Designing a minibinder against bacterial lactoylglutathione lyase

This site on bacterial lactoylglutathione lyase poses a problem of mixed chemistry. Its helices carry nonpolar side chains among charged and polar ones, while nearby loops and a strand offer backbone groups for hydrogen bonding. A binder has to cover the nonpolar surface without leaving polar groups cut off from both water and partners.

Target sequence: MNPNIYPTRLLHTMLRVGNLDKSIAFYTQLLGMKLLHSQEYPEGEYTLAFVGYQDEADSTVLELTYNWGKQHYDIGTAFGHLALATDDIYATCEALAAEGVNITRPPGPMKDDASIVIAFLEDPDGYKIELIQRK

Starting binder, 68 residues: GEPTEEEIQEMLAFYRKALRAMLREAAKEKGGKLSFDEIFEVMKKTKKEMAKKYPEMVEQLQKHGYPV

This is the structural model for those sequences.
């Protein structure tokens, strides 16, 4: 039997962040993720934090990278967004808005497919997050 | 302690209810929206108050991956 030569899963995607504590707080406290682990790498002058809804062994997670002393990044034009599922997108967005969060696109059906209900917000660095209602 | 997963989720819900109440109050004072810096300051205040009032709950949440 030939060994499997293909990768098997997306483990994580990475975002560079300007303030690690703020990003951890955003993803864990406002979006309900867990902080899975965090590690400093002094020789490279950076810190990693992994956040997600489940462990990386069972799910795709988000890697937050803080390069020491760098607080701002140019996101460019090619990055789209992360997509997160929510059971009740209207309740999710109502709670976030009541907490002062800027919902950049309110929840509602997609123009071209009304069976798909979406919303958008941004994280502390301006990375776009799409919420998609899933049941 | 050794709480169940359900008990951890109840503790988290309690913590988040307190945070949401504080955020809603701050948002009202500012006209409905907060900068993320303002949100983060409220989160730090909530963390300090909850650690003082409910230290065992905060410890359990931290052990289970919730950086409260």

Structures and binding changes alike come from computer prediction, not from laboratory measurement. Each mutant is made from the best design so far and compared with it. Target residues are marked as such, and all others belong to the binder.

The predicted binding verdict for p.Phe40Tyr with p.Lys53Glu is an improvement. Both sit in helix 2. Tyr40 lies against target Asp21, Lys22 and Ala25, as phenylalanine did, and its hydroxyl may suit those charged neighbors. Position 53 has no lasting contact before or after, while Phe36 newly reaches target Leu30. Neither substitution can be credited alone, and both are carried forward.

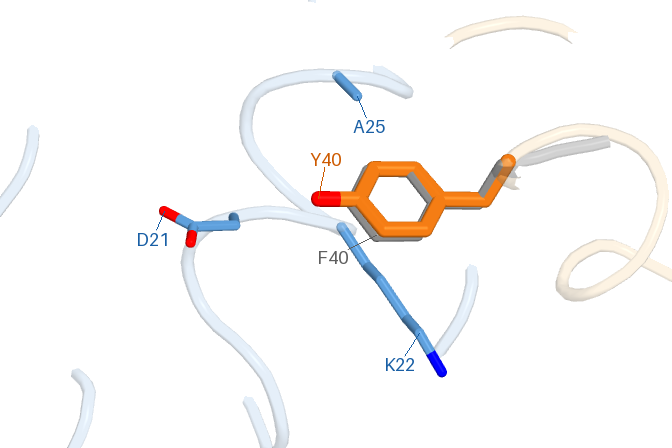
p.Phe40Tyr beside target Asp21, Lys22 and Ala25, with the old side chain gray, the new one orange and target residues blue. Throughout, dashed lines are the polar contacts of just the one model drawn; the discussion ignores those that don't recur across predictions.

For p.His64Arg, in helix 3, the computed result is weaker binding. The backbone of His64 hydrogen bonds to target Lys34, whereas arginine finds no stable partner. Neighboring Gly65 also loses its backbone bond to target Leu35, which suggests a disturbed segment, despite a new bond from Arg16 to the backbone of target Met33.

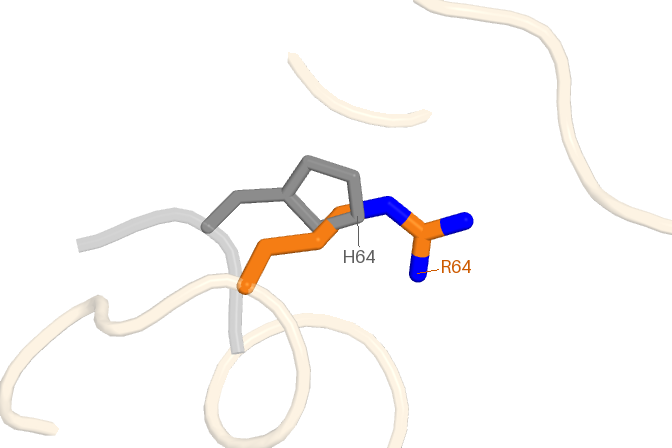
p.His64Arg, with no target residue near enough to draw.

Carrying p.Leu23Tyr and p.Tyr40Ile, the modelled complex appears far less stable than the best design so far. Leu23, in helix 1, had rested on target Glu99, and Tyr40 on target Asp21, Lys22 and Ala25. The mutant cannot be placed reliably, so crowding at 23 and the missing ring at 40 are only possible causes.

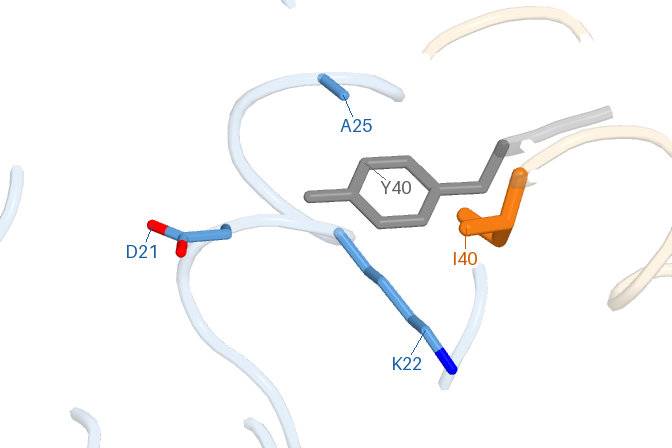
p.Tyr40Ile overlaid on the earlier design's pose, near target Asp21, Lys22 and Ala25.

Together, p.Phe36Met and p.Tyr40Lys are predicted to be strongly unfavorable for binding. Phe36, in helix 2, had nestled among target Lys22, Phe26, Leu30 and Pro124. No dependable arrangement emerges for the mutant. Losing two aromatic rings and bringing a positive charge near target Lys22 could each contribute.

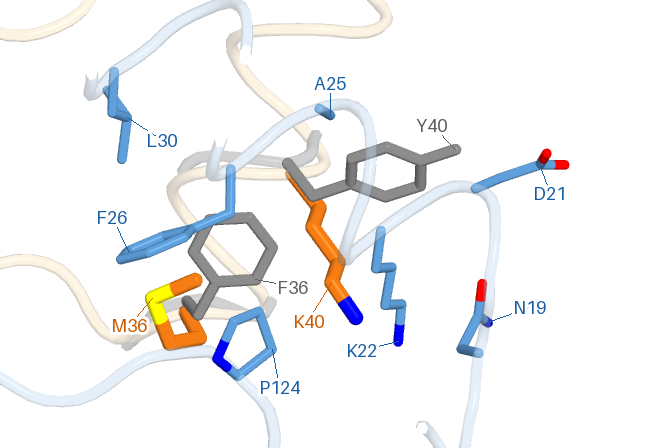
p.Phe36Met and p.Tyr40Lys overlaid on the earlier design's pose, near target Asp21, Lys22, Phe26 and Pro124.

With p.Pro67Glu in the binder's tail, predicted binding worsens. Proline had touched target Ile24, Thr28 and Leu35. Glutamate keeps only the first of these, along with the backbone hydrogen bond to target Gln29, and Gly65 loses its bond to target Leu35. A flexible, charged side chain probably covers this largely nonpolar patch less well.

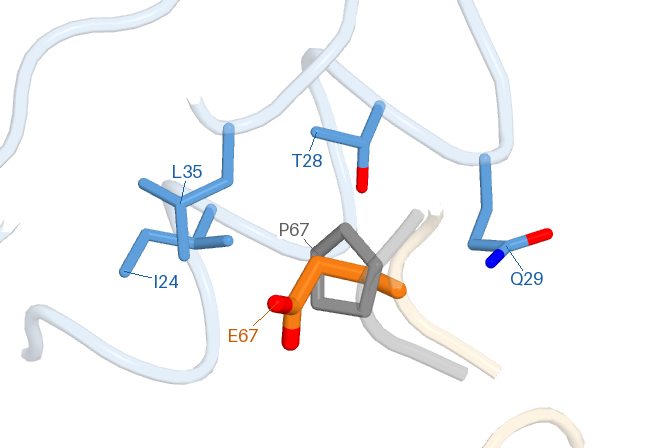
p.Pro67Glu beside target Ile24, Thr28, Gln29 and Leu35.

Computed binding for p.Leu19Glu with p.Phe36Lys is much weaker. Leu19, in helix 1, had leaned on target Gln29, and Phe36 had occupied the hollow by target Phe26 and Leu30. Burying charges in their place is likely to be costly, but the mutant's placement is too uncertain to show new contacts, and the two effects cannot be separated.

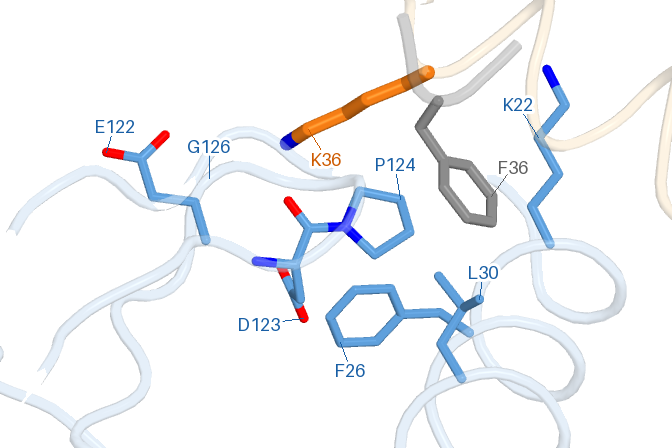
p.Phe36Lys overlaid on the earlier design's pose, near target Lys22, Phe26, Leu30 and Pro124.

With p.Phe36Leu and p.Tyr66Ala, the modelled complex appears less stable than the best design so far. Leu36 keeps target Phe26 and Pro124 and adds target Asp123, but falls short of target Lys22 and Leu30. In the tail, Ala66 gives up tyrosine's contact with target Lys34. Either loss of surface could account for the result.

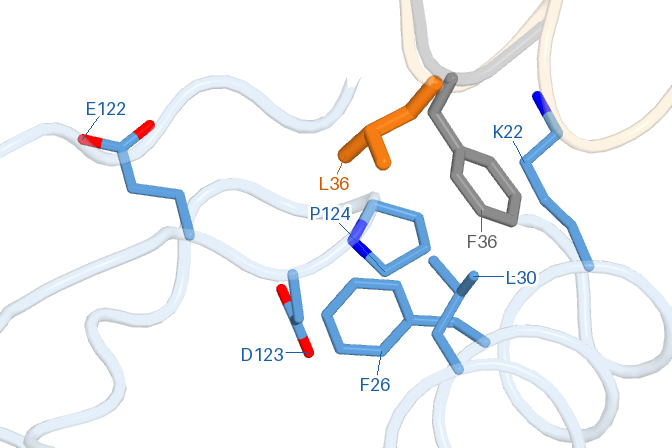
p.Phe36Leu among target Lys22, Phe26, Leu30, Asp123 and Pro124.

The substitution p.Leu19Tyr is predicted to be unfavorable. Tyrosine meets target Gln29 just as leucine did, but Phe36 parts from target Lys22 and Leu30, and Ile39 from target Val101. The larger residue on helix 1 may shift the seating of helix 2.

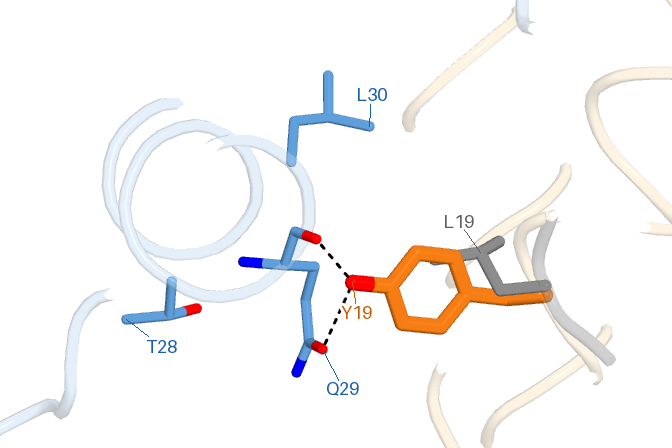
p.Leu19Tyr beside target Thr28, Gln29 and Leu30.

The verdict on p.Ala27Arg, in helix 1, is worse predicted binding. Alanine only grazes target Ala98, Glu99 and Gly100, and arginine gains no firm contact there. Ile39 picks up target Gly100, but Arg24 no longer rests on target Ala98 and Glu99, nor Leu19 on target Gln29. The long side chain seems to displace its own helix.

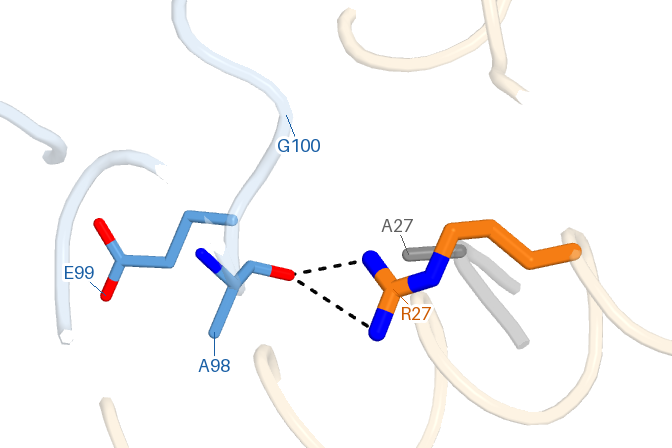
p.Ala27Arg beside target Ala98, Glu99 and Gly100.

For p.Ala27Lys, the computation gives weaker binding. Unlike alanine, lysine hydrogen bonds to the backbone of target Ala97, yet Leu19 and Arg24 lose the same contacts as in the arginine mutant. An added hydrogen bond apparently does not repay poorer packing along the helix.

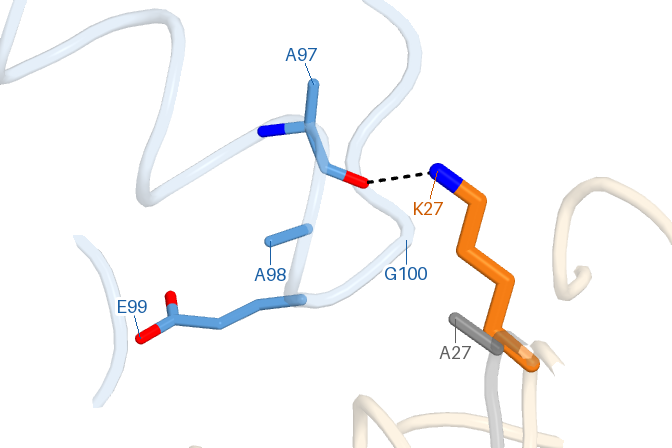
p.Ala27Lys beside target Ala97, Ala98, Glu99 and Gly100.

Carrying p.Tyr40Ala, the predicted complex appears less stable than the best design so far. Alanine keeps target Lys22 but not target Asp21 or Ala25. Phe36 also slips from target Lys22 and Leu30, and Ile39 from target Val101, so the ring at 40 may both cover the target helix and position its neighbors.

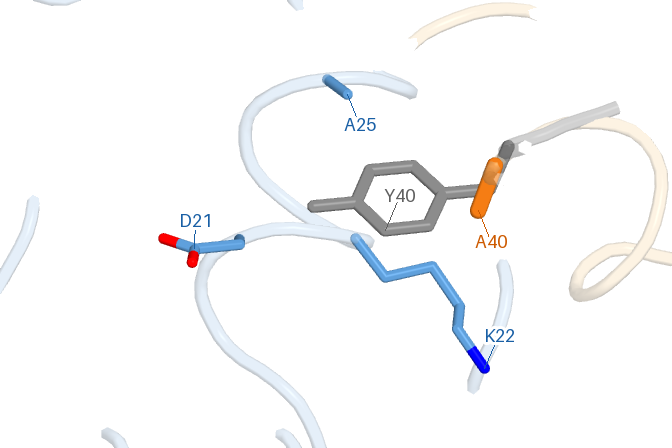
p.Tyr40Ala beside target Asp21, Lys22 and Ala25.

On its own, p.Phe36Glu is strongly unfavorable for predicted binding. Glutamate retains target Pro124 but loses target Lys22, Phe26 and Leu30, and the backbone bond from Pro67 to target Gln29 disappears. This mutant isolates position 36 and suggests that a carboxylate is a poor replacement for a ring in this mostly nonpolar hollow, even with a lysine nearby.

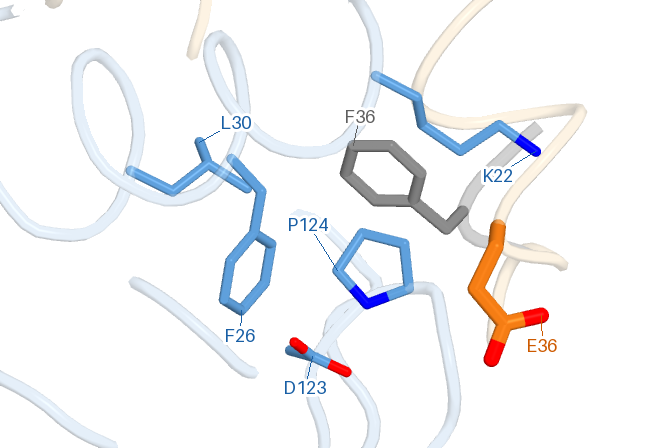
p.Phe36Glu among target Lys22, Phe26, Leu30, Asp123 and Pro124.

With p.Lys33Thr and p.Ile39Phe in the binder, predicted binding worsens greatly. In the loop before helix 2, threonine loses lysine's hydrogen bond to target Asn102. Within that helix, Phe39 keeps target Leu30 but trades target Val101 for target Ala25 and Phe26, while Phe36 and Met43 both leave target Leu30. The lost bond, crowding by the ring, or both may be responsible.

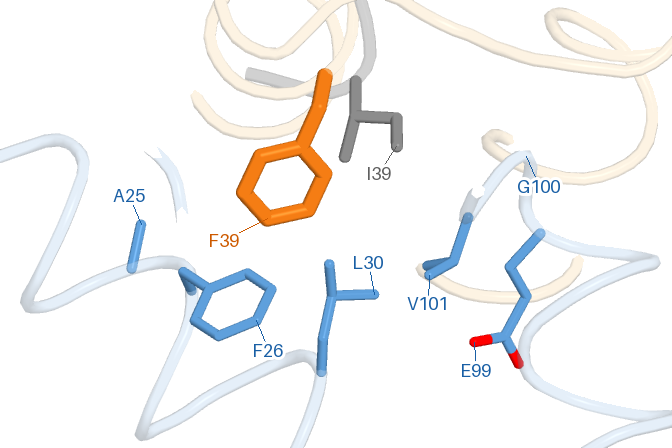
p.Ile39Phe among target Ala25, Phe26, Leu30 and Val101.

The computed result for p.Met43Leu, in helix 2, is weaker binding. Methionine spans target Ala25, Gln29 and Leu30, whereas leucine reaches only the first two. Phe36 loses target Leu30 as well. Both side chains are nonpolar, so methionine's longer, unbranched shape is the likely advantage.

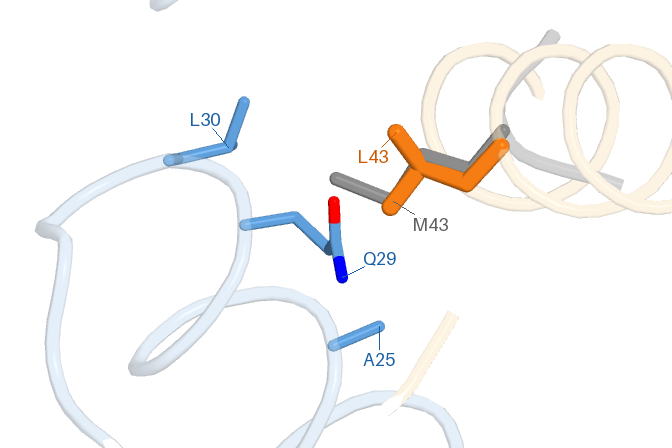
p.Met43Leu beside target Ala25, Gln29 and Leu30.

Bearing p.Ala27Ile, the modelled complex appears less stable than the best design so far. Isoleucine presses on target Glu99, which alanine only skimmed, but Arg24 loses that residue, and Leu34 loses both its packing and its backbone bond with target Gly100. Arginine, lysine and isoleucine all fare worse than alanine, which points to limited room.

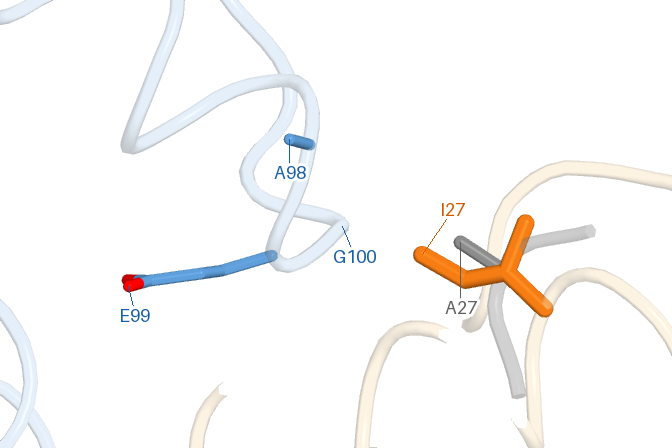
p.Ala27Ile beside target Ala98, Glu99 and Gly100.

The substitution p.His64Asn is predicted to be favorable for binding, and it is carried forward. Asparagine merely brushes target Lys34, without histidine's backbone hydrogen bond, so the contacts do not explain the gain. Since arginine also lacks that bond, its loss alone is unlikely to explain the arginine result.

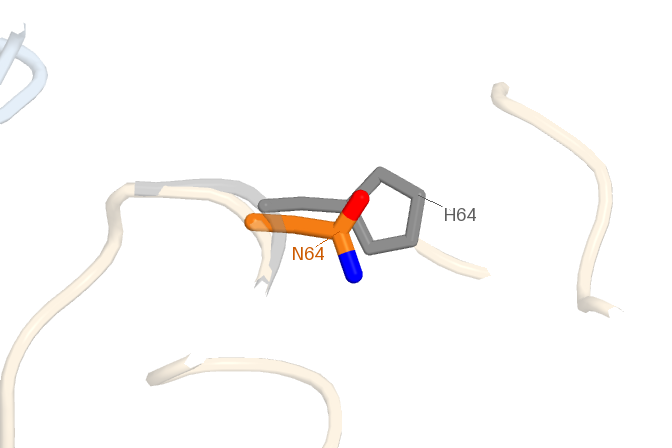
p.His64Asn, with no target residue near enough to draw.

The verdict on p.Pro67Ile is improved predicted binding, and it too is kept. Isoleucine lies against target Gln29, leaving proline's contacts with target Ile24, Thr28 and Leu35. Val68 now settles on target Asp21 and Ile24, and Arg20 gains a salt bridge to target Glu99, although Arg16 loses its bond to target Thr28 and Leu19 its contact with target Gln29. Removing proline's constraint may let the tail find a better fit, though the glutamate mutant suggests that freedom alone is not enough.

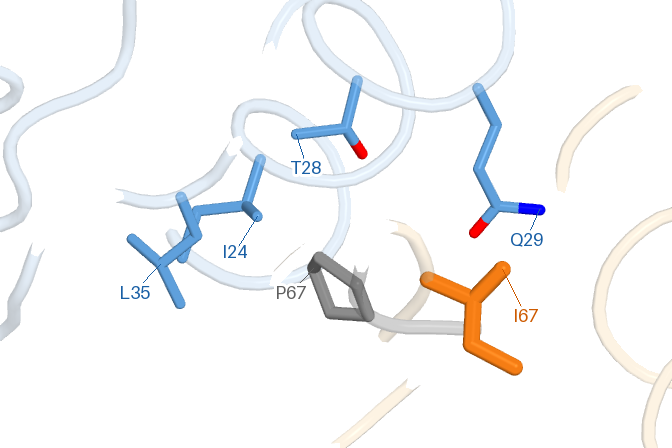
p.Pro67Ile beside target Ile24, Thr28, Gln29 and Leu35.

For p.Ile67Leu, computed binding is weaker. Leucine still touches target Gln29, and Arg16 and Leu19 recover their contacts, but Val68 loses its backbone hydrogen bond to target Gln29. Isoleucine branches closer to the backbone than leucine does, which may hold the tail in a shape that supports this bond.

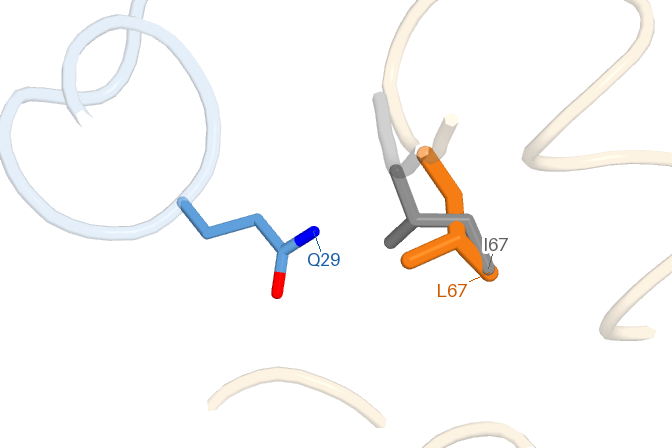
p.Ile67Leu beside target Gln29.

Carrying p.Ile39Trp, the modelled complex appears far less stable than the best design so far. Tryptophan keeps target Leu30, drops target Val101 and spreads onto target Ala25, Gln29 and Glu99. Arg20 loses its packing and salt bridge with target Glu99, and Arg24 leaves target Ala98. The bulky ring probably makes its contacts at the expense of helix 1.

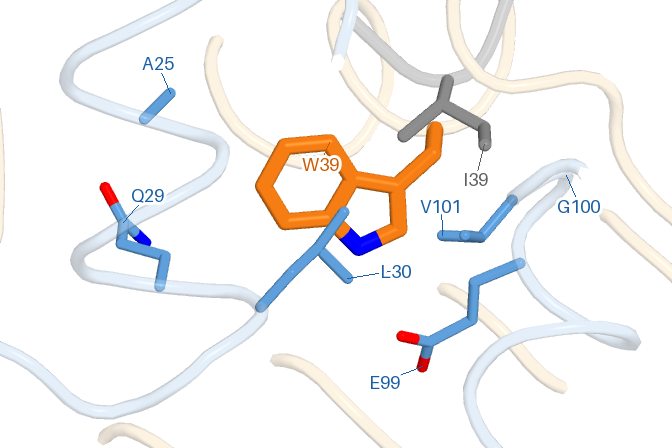
p.Ile39Trp among target Ala25, Gln29, Leu30, Glu99 and Val101.

The best design overall combines p.Phe40Tyr, p.Lys53Glu, p.His64Asn and p.Pro67Ile. It is predicted to bind far better than the starting design, and its interface is modelled with confidence.

Final sequence: GEPTEEEIQEMLAFYRKALRAMLREAAKEKGGKLSFDEIYEVMKKTKKEMAKEYPEMVEQLQKNGYIV

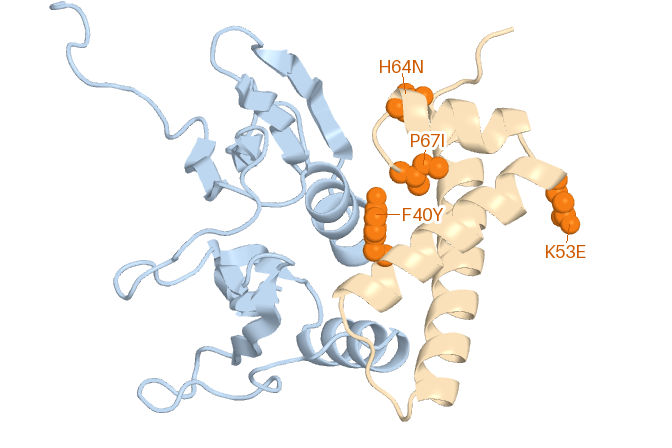
The whole final complex, with the target pale blue, the binder pale orange and side chains that differ from the start as orange spheres.

The predictions favor a binder whose helix 2 presents a closely fitted, mostly nonpolar face. That means phenylalanine at 36 against target Phe26, Leu30 and Pro124, compact isoleucine at 39 against target Leu30 and Val101, an aromatic ring at 40 over target Asp21, Lys22 and Ala25, and methionine at 43 to reach target Leu30. In the tail, they favor isoleucine at 67, with Val68 lying on the target, and asparagine at nearby 64 for reasons that remain unclear.

Polar contacts surround this core in the final model. Arg20 and Asp37 form salt bridges with target Glu99 and Lys22, Lys33 hydrogen bonds to target Asn102, and the backbones of Leu34 and Gly65 pair with target Gly100 and Leu35, although no mutant tests these positions singly. The predictions argue against charge at 36, large rings at 19 or 39, a small residue at 40, enlarging Ala27, arginine at 64, and glutamate or leucine at 67. At this site, a larger side chain that adds contacts of its own often costs its neighbors theirs.